The target is a DNA-binding GntR family transcriptional regulator from Thermocatellispora tengchongensis.

Target sequence: MHTELAEALGTPLTGAVEELVSRMPTPAETELLHLPPGTPVVELTRVIHAGERPVEVTLWLFDASRHRFVYEVPID

Starting nanobody, numbered sequentially along the chain: QVQLQESGGGLVQAGGSLRLSCAASGSVDAHRVWTWYRQAPGKQREWVATMLSSGRTLYASSVEGRFTLSRDNAKNTVYLQMNSLKPEDTAVYYCNLNTFTGQYWGQGTQVTVSS

Co-folded model of the target and the binder:
């Protein structure tokens, strides 16, 4: 998918920003995810960009009690 | 179902200011990302600014320092304050909203900056 998007735009994808936010769910989110009382959620937003331009935005909502987020990042 | 309505466009002299609004009707998810794009005649649509769900803002280099995003979550509205306007800012400005239920576009509002 990402390669197809870069080809369609004529510009190579250069990176992504992922933002994670932990918060308490709204009532609608509690119902949607069937959350037990007191269970927080994690919002994950990924913005993929070509240069400075965002070309794809993806949003996820996770039950924080059932997910682990692991990132491997390069260090120069 | 969400519908977006932009407003606040118009004709202004170079150096002037305008404030655009984009109001969403319907039920809007708490997790949302607002983006402004613009398109001048004969040009590709250009990214202007993005507000992440956290409130963090990102700006195209061509507008950084001159344009400011803000929002009113109670009104499901995002604002674009445009200062120090230049003729190059002339375009139709489009509001885009991403949520986990979908992506929504407004119909656009014309901004014309005269020299």
């Amino acid at each position: 998918m990402h390669t197809e998007l870069a080809e369609a735009l004529g510009t190579p994808l250069t990176g992504a920003v992922e933002e994670l936010v932990s918060r308490m769910p709204t009532p609608a989110e509690t119902e949607l995810l069937h959350l037990p009382p007191g269970t927080p959620v994690v919002e994950l937003t990924r913005v993929i960009h070509a240069g400075e331009r965002p070309v794809e935005v993806t949003l996820w909502l996770f039950d924080a009690s059932r997910h682990r987020f692991v990132y491997e990042v390069p260090i120069d | 179902q969400v519908q977006l309505q932009e407003s606040g466009g118009g004709l202004v002299q170079a150096g002037g200011s305008l404030r655009l609004s984009c109001a969403a009707s319907g039920s809007v998810d708490a997790h949302r990302v607002w983006t402004w794009y613009r398109q001048a005649p004969g040009k590709q649509r250009e990214w202007v600014a993005t507000m992440l769900s956290s409130g963090r803002t990102l700006y195209a280099s061509s507008v950084e320092g001159r344009f400011t995003l803000s929002r009113d979550n109670a009104k499901n509205t995002v604002y674009l304050q445009m200062n120090s306007l230049k003729p190059e800012d002339t375009a139709v400005y489009y509001c885009n909203l991403n949520t986990f239920t979908g992506q929504y576009w407004g119909q656009g509002t014309q901004v014309t900056v005269s020299s």

All structures and binding outcomes described here are computational estimates, and none was measured.

## Trial 1: Position 52

Mutating the binder's leucine 52 to proline, in CDR2, weakened predicted binding. Leu52 had rested against target Glu19, whereas the variant could not be placed reliably on the target. Proline is shorter and restricts the backbone, so it may have both removed that contact and distorted the loop. The starting design remained the parent, the base for further mutations.

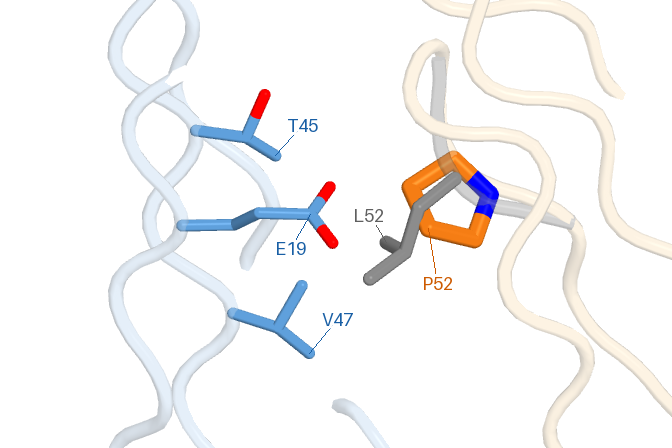
Leucine 52 to proline, laid onto the parent's pose, with the old side chain gray, the new one orange, and target Glu19, Thr45 and Val47 blue. Each close-up shows one of several predicted models, with close polar atoms joined by dashes; the description keeps to bonds found in a majority of the models.

## Trial 2: Position 33

Changing valine 33 to threonine in CDR1 also gave weaker predicted binding and was dropped. Val33 had packed against target Val57 and Leu59, and no dependable pose emerged with threonine. The two side chains have nearly the same shape, suggesting that a hydroxyl suited this hydrophobic patch less well than a methyl group.

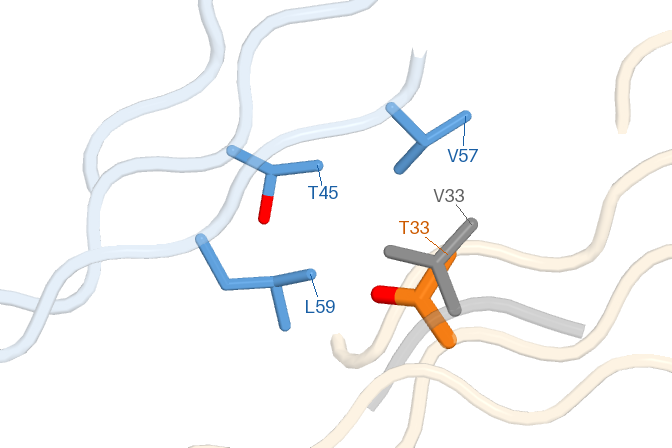
Valine 33 to threonine, with target Thr45, Val57 and Leu59.

## Trial 3: Position 53

With serine 53 to valine in CDR2, predicted binding was much weaker, so serine stayed. Ser53 had formed a hydrogen bond with target Glu43. The variant's placement was uncertain, but exchanging a hydroxyl for branched, nonpolar bulk plausibly cost that bond.

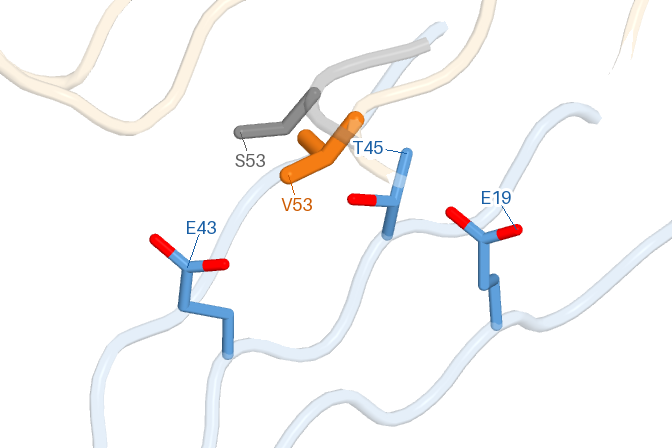
Serine 53 to valine, with target Glu19, Glu43 and Thr45.

## Trial 4: Position 54

The neighboring CDR2 mutation, serine 54 to tyrosine, weakened predicted binding and was discarded. Ser54 had hydrogen-bonded to target Glu19, while the variant had no well-defined binding mode. Tyrosine carries its hydroxyl beyond a large ring, probably too far out to make the same bond.

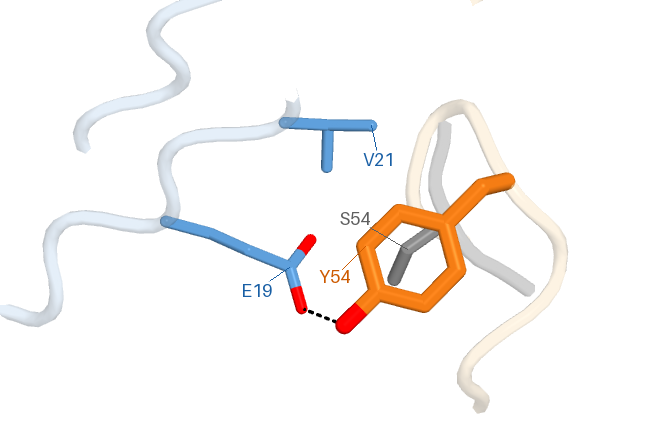
Serine 54 to tyrosine, with target Glu19 and Val21.

## Trial 5: Positions 31 and 101

Together, histidine 31 to phenylalanine in CDR1 and threonine 101 to isoleucine in CDR3 made predicted binding stronger, and both entered the parent. His31 had lain against target Glu43, Leu44 and Leu59, with hydrogen bonds to Thr45 and the Trp60 backbone. Phe31 kept only the Glu43 and Leu59 packing. Ile101 reached target Leu32, where threonine had made no consistent contact.

Elsewhere, binder Asn98 traded packing against target Val57 for a hydrogen bond to its backbone, and binder Asp29 came against the like-charged target Glu29. Binder Leu52 lost its contact with target Glu19, and binder Ser53 its hydrogen bond to target Glu43. Greater hydrophobic burial may have outweighed these losses, though this trial could not credit either mutation alone.

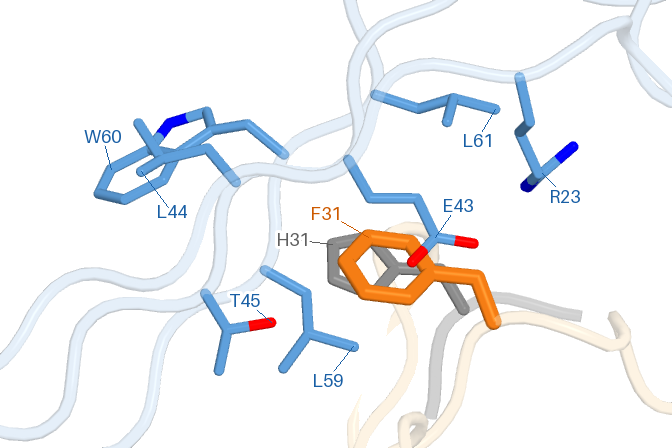
Histidine 31 to phenylalanine, with target residues including Glu43, Thr45, Leu59 and Trp60.

## Trial 6: Position 30

Alanine 30 to valine in CDR1 strengthened predicted binding and was carried forward. Alanine had lacked a stable partner, but valine packed against target Thr26. Its extra methyl groups apparently bridged a small gap.

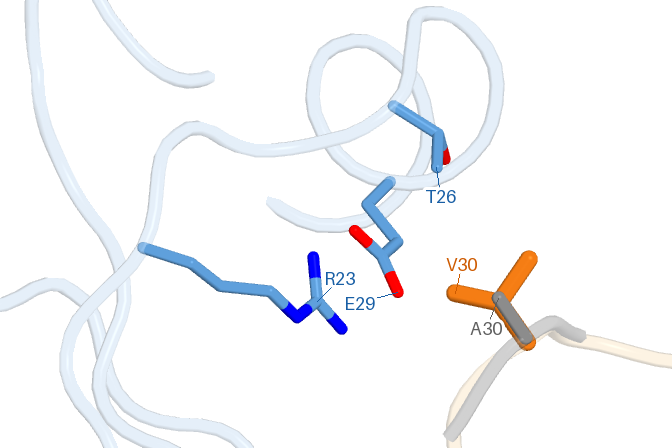
Alanine 30 to valine, with target Arg23, Thr26 and Glu29.

## Trial 7: Position 31

Reverting the binder's phenylalanine 31 to histidine made predicted binding much weaker, so Phe31 stayed. Its packing against target Glu43 and Leu59 gave way to an unreliable pose. This single mutation showed that the current parent favored phenylalanine, perhaps because a nonpolar ring beside target Leu59 was worth more than histidine's possible hydrogen bonds.

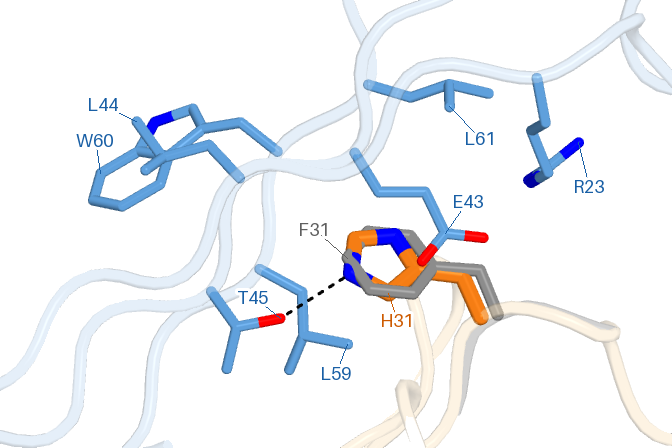
Phenylalanine 31 to histidine, with target residues including Glu43, Thr45 and Leu59.

## Trial 8: Position 103

Predicted binding was essentially unchanged by glutamine 103 to leucine in CDR3, and the mutation was not kept. Neither side chain engaged the target consistently, so the added hydrophobic surface presumably had nothing to cover.

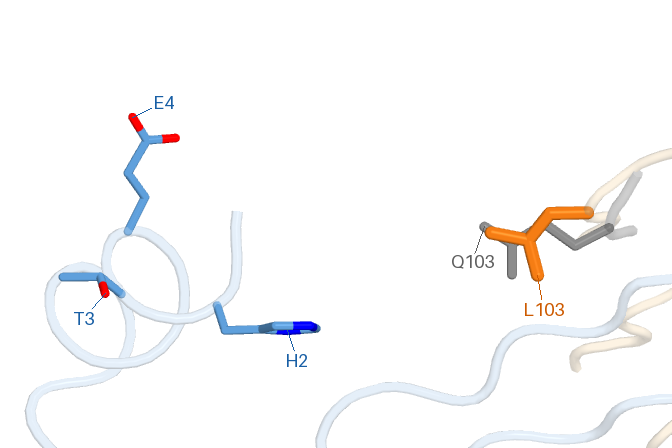
Glutamine 103 to leucine, with target His2, Thr3 and Glu4.

## Trial 9: Position 53

Mutating the binder's serine 53 to proline gave weaker predicted binding, leaving the parent as it was. Ser53 now only grazed target Glu43, and proline merely brushed Glu19, Glu43 and Thr45. Binder Val30 also lost its contact with target Thr26, suggesting that a stiffer CDR2 shifted the fit of CDR1.

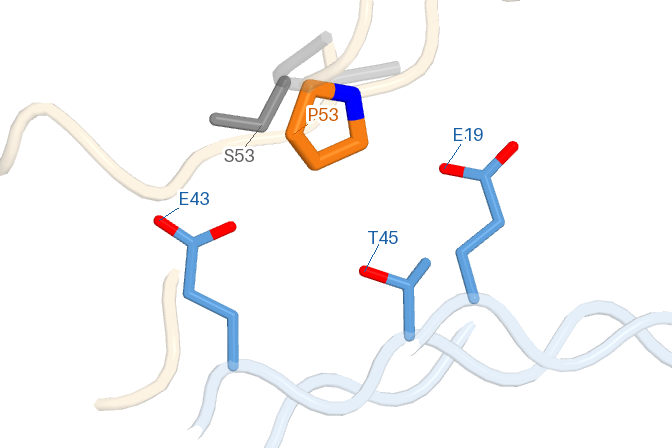
Serine 53 to proline, with target Glu19, Glu43 and Thr45.

## Trial 10: Positions 32 and 53

Pairing arginine 32 to histidine in CDR1 with serine 53 to proline in CDR2 weakened predicted binding, and neither was retained. Both residues at position 32 made only marginal contact with target Leu59. Pro53 settled against target Thr45 in place of serine's light touch on Glu43, but binder Phe100 lost target Trp60 and binder Ile101 lost target Leu32. The CDR3 losses may have outweighed the new contact, although neither mutation could be blamed for them alone.

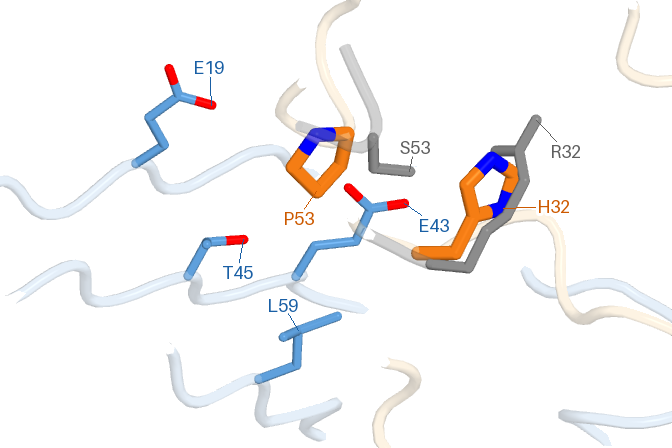
Serine 53 to proline and arginine 32 to histidine, with target Glu19, Glu43, Thr45 and Leu59.

## Trial 11: Position 31

Predicted binding became much weaker on changing the binder's phenylalanine 31 to asparagine, which was rejected. The variant had no trustworthy pose to inspect. A small polar amide probably could not replace the ring's packing against target Glu43 and Leu59.

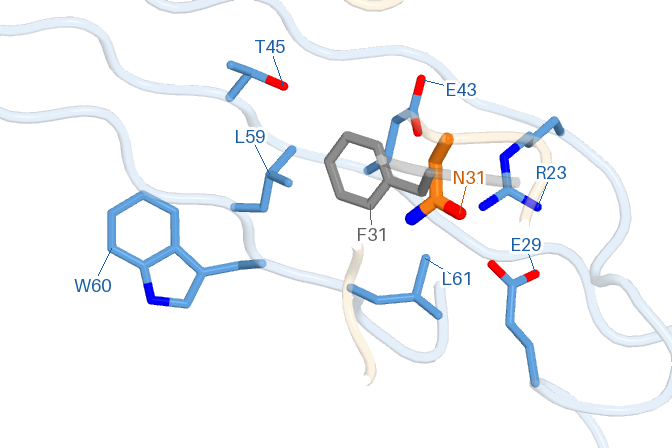
Phenylalanine 31 to asparagine, with target residues including Glu43, Thr45 and Leu59.

## Trial 12: Position 53

Serine 53 to aspartate in CDR2 greatly weakened predicted binding and was dropped. Serine had sat just within reach of target Glu43, so aspartate may have brought two negative charges together. The modelled complex was too uncertain to confirm this repulsion.

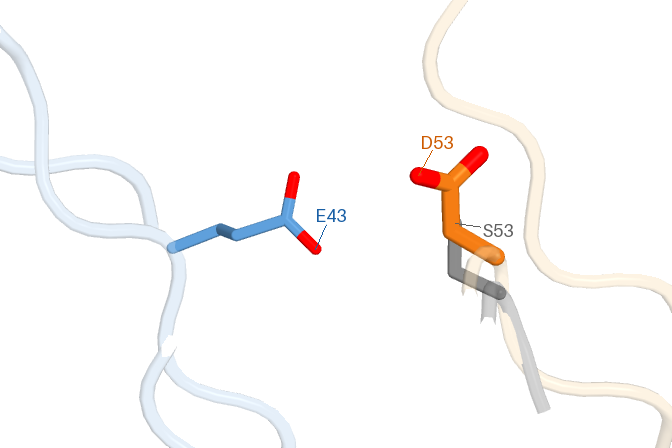
Serine 53 to aspartate, with target Glu43.

## Trial 13: Position 29

Aspartate 29 to proline in CDR1 left predicted binding about the same, and the parent kept aspartate. Asp29 had touched target Glu29 despite their like charges, while proline made no lasting contact. Relief from repulsion and loss of packing may have cancelled out.

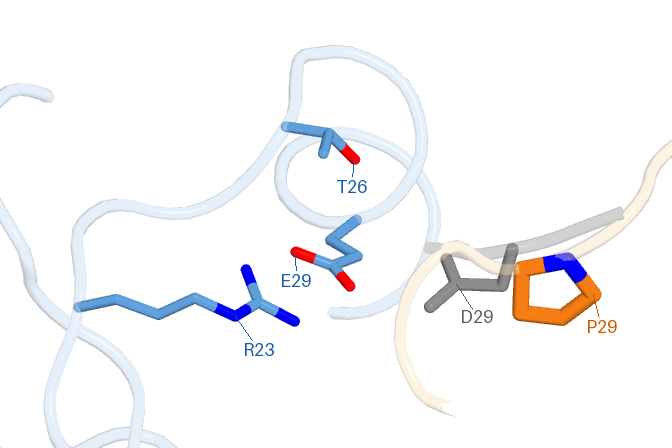
Aspartate 29 to proline, with target Arg23, Thr26 and Glu29.

## Trial 14: Position 31

Changing the binder's phenylalanine 31 to tryptophan produced much weaker predicted binding, so phenylalanine again stayed. The variant found no convincing placement. Its larger ring may not have fitted where Phe31 met target Glu43 and Leu59, implying that aromatic character alone was insufficient.

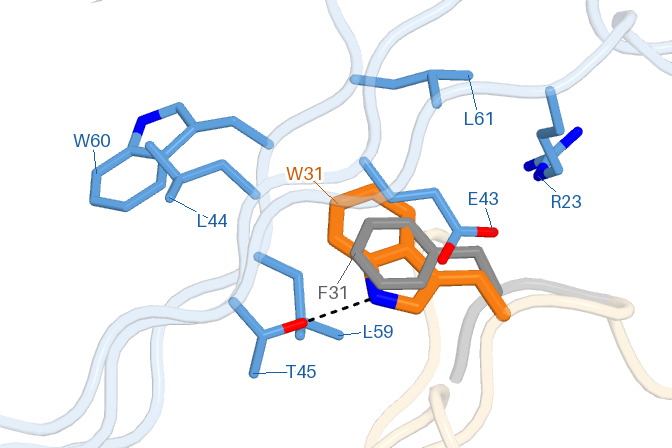
Phenylalanine 31 to tryptophan, with target residues including Glu43, Leu59 and Trp60.

## Trial 15: Positions 28 and 31

With valine 28 to isoleucine and phenylalanine 31 to histidine, both in CDR1, predicted binding was much weaker, and the pair was discarded. Position 28 had no regular target partner before or after. His31 kept the packing against target Glu43 and Leu59 and added a hydrogen bond to Thr45, while binder Leu52 regained target Glu19. However, binder Asn98 lost its bond to the target Val57 backbone, and binder Ile101 left target Leu32. Given trial 7, histidine was the likelier cause.

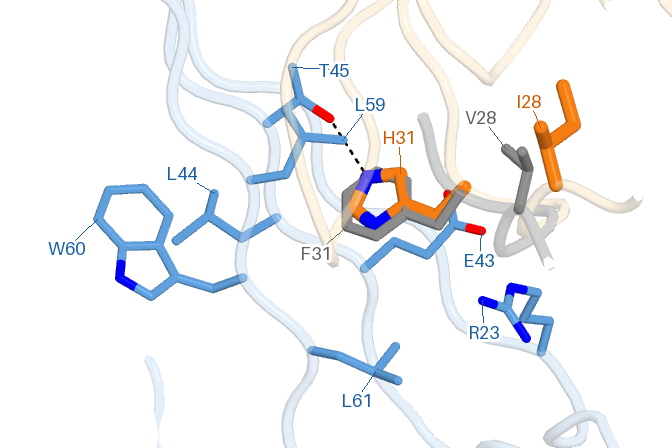
Phenylalanine 31 to histidine and valine 28 to isoleucine, with target residues including Glu43, Thr45 and Leu59.

## Trial 16: Position 58

Leucine 58 to serine in CDR2 made predicted binding stronger and was kept. Neither residue held a persistent contact with the target, so the contacts did not explain the gain.

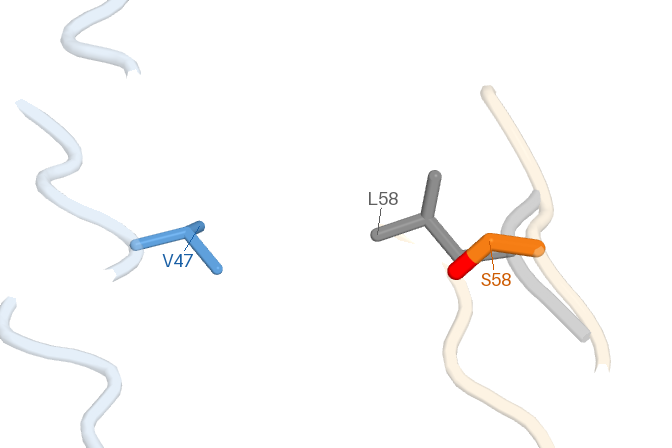
Leucine 58 to serine, with target Val47.

## What the predictions favored

The best design combined alanine 30 to valine, histidine 31 to phenylalanine, leucine 58 to serine and threonine 101 to isoleucine. Its predicted binding was much stronger than that of the starting nanobody, and its interface was modelled with moderate confidence.

Final sequence: QVQLQESGGGLVQAGGSLRLSCAASGSVDVFRVWTWYRQAPGKQREWVATMLSSGRTSYASSVEGRFTLSRDNAKNTVYLQMNSLKPEDTAVYYCNLNTFIGQYWGQGTQVTVSS

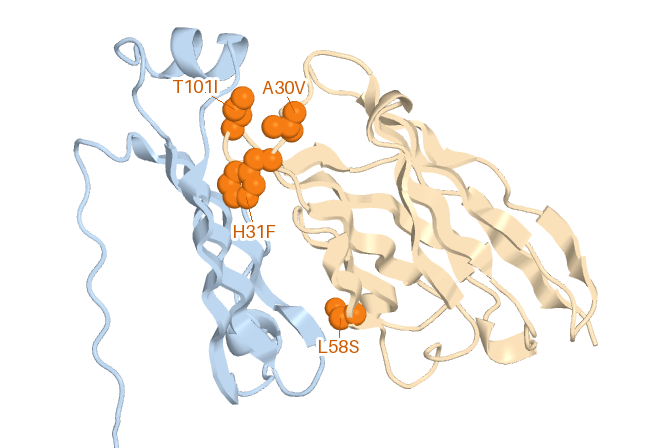
The whole final complex, with the target pale blue, the binder pale orange and the side chains that differ from the start as orange spheres.

The predictions favored well-fitted nonpolar side chains over the target's hydrophobic strand residues and helical Leu32. Binder Phe31 and Val33 shared target Leu59, and binder Phe100 spanned target Leu32, Leu59, Trp60 and Leu61. Binder Val30 added packing at target Thr26, and binder Ile101, never tested alone, at target Leu32.

Polar contacts accompanied this packing. In the final model, binder Arg56 formed a salt bridge with target Glu19, binder Asn98 hydrogen-bonded to the target Val57 backbone, and the binder's Ser61 backbone bonded to target Glu52. The binder's framework Trp47 also lay against target Glu52, Arg53 and Pro54. Like Phe100, these binder residues were never varied. In CDR2, the predictions preferred leucine at 52 and serine at 53, 54 and 58 over the alternatives tried.

The predictions disfavored a more polar or larger replacement for binder Phe31, threonine at 33, proline at 52 or 53, and tyrosine at 54. Valine and aspartate at binder position 53, beside target Glu43, were among the changes most strongly disfavored.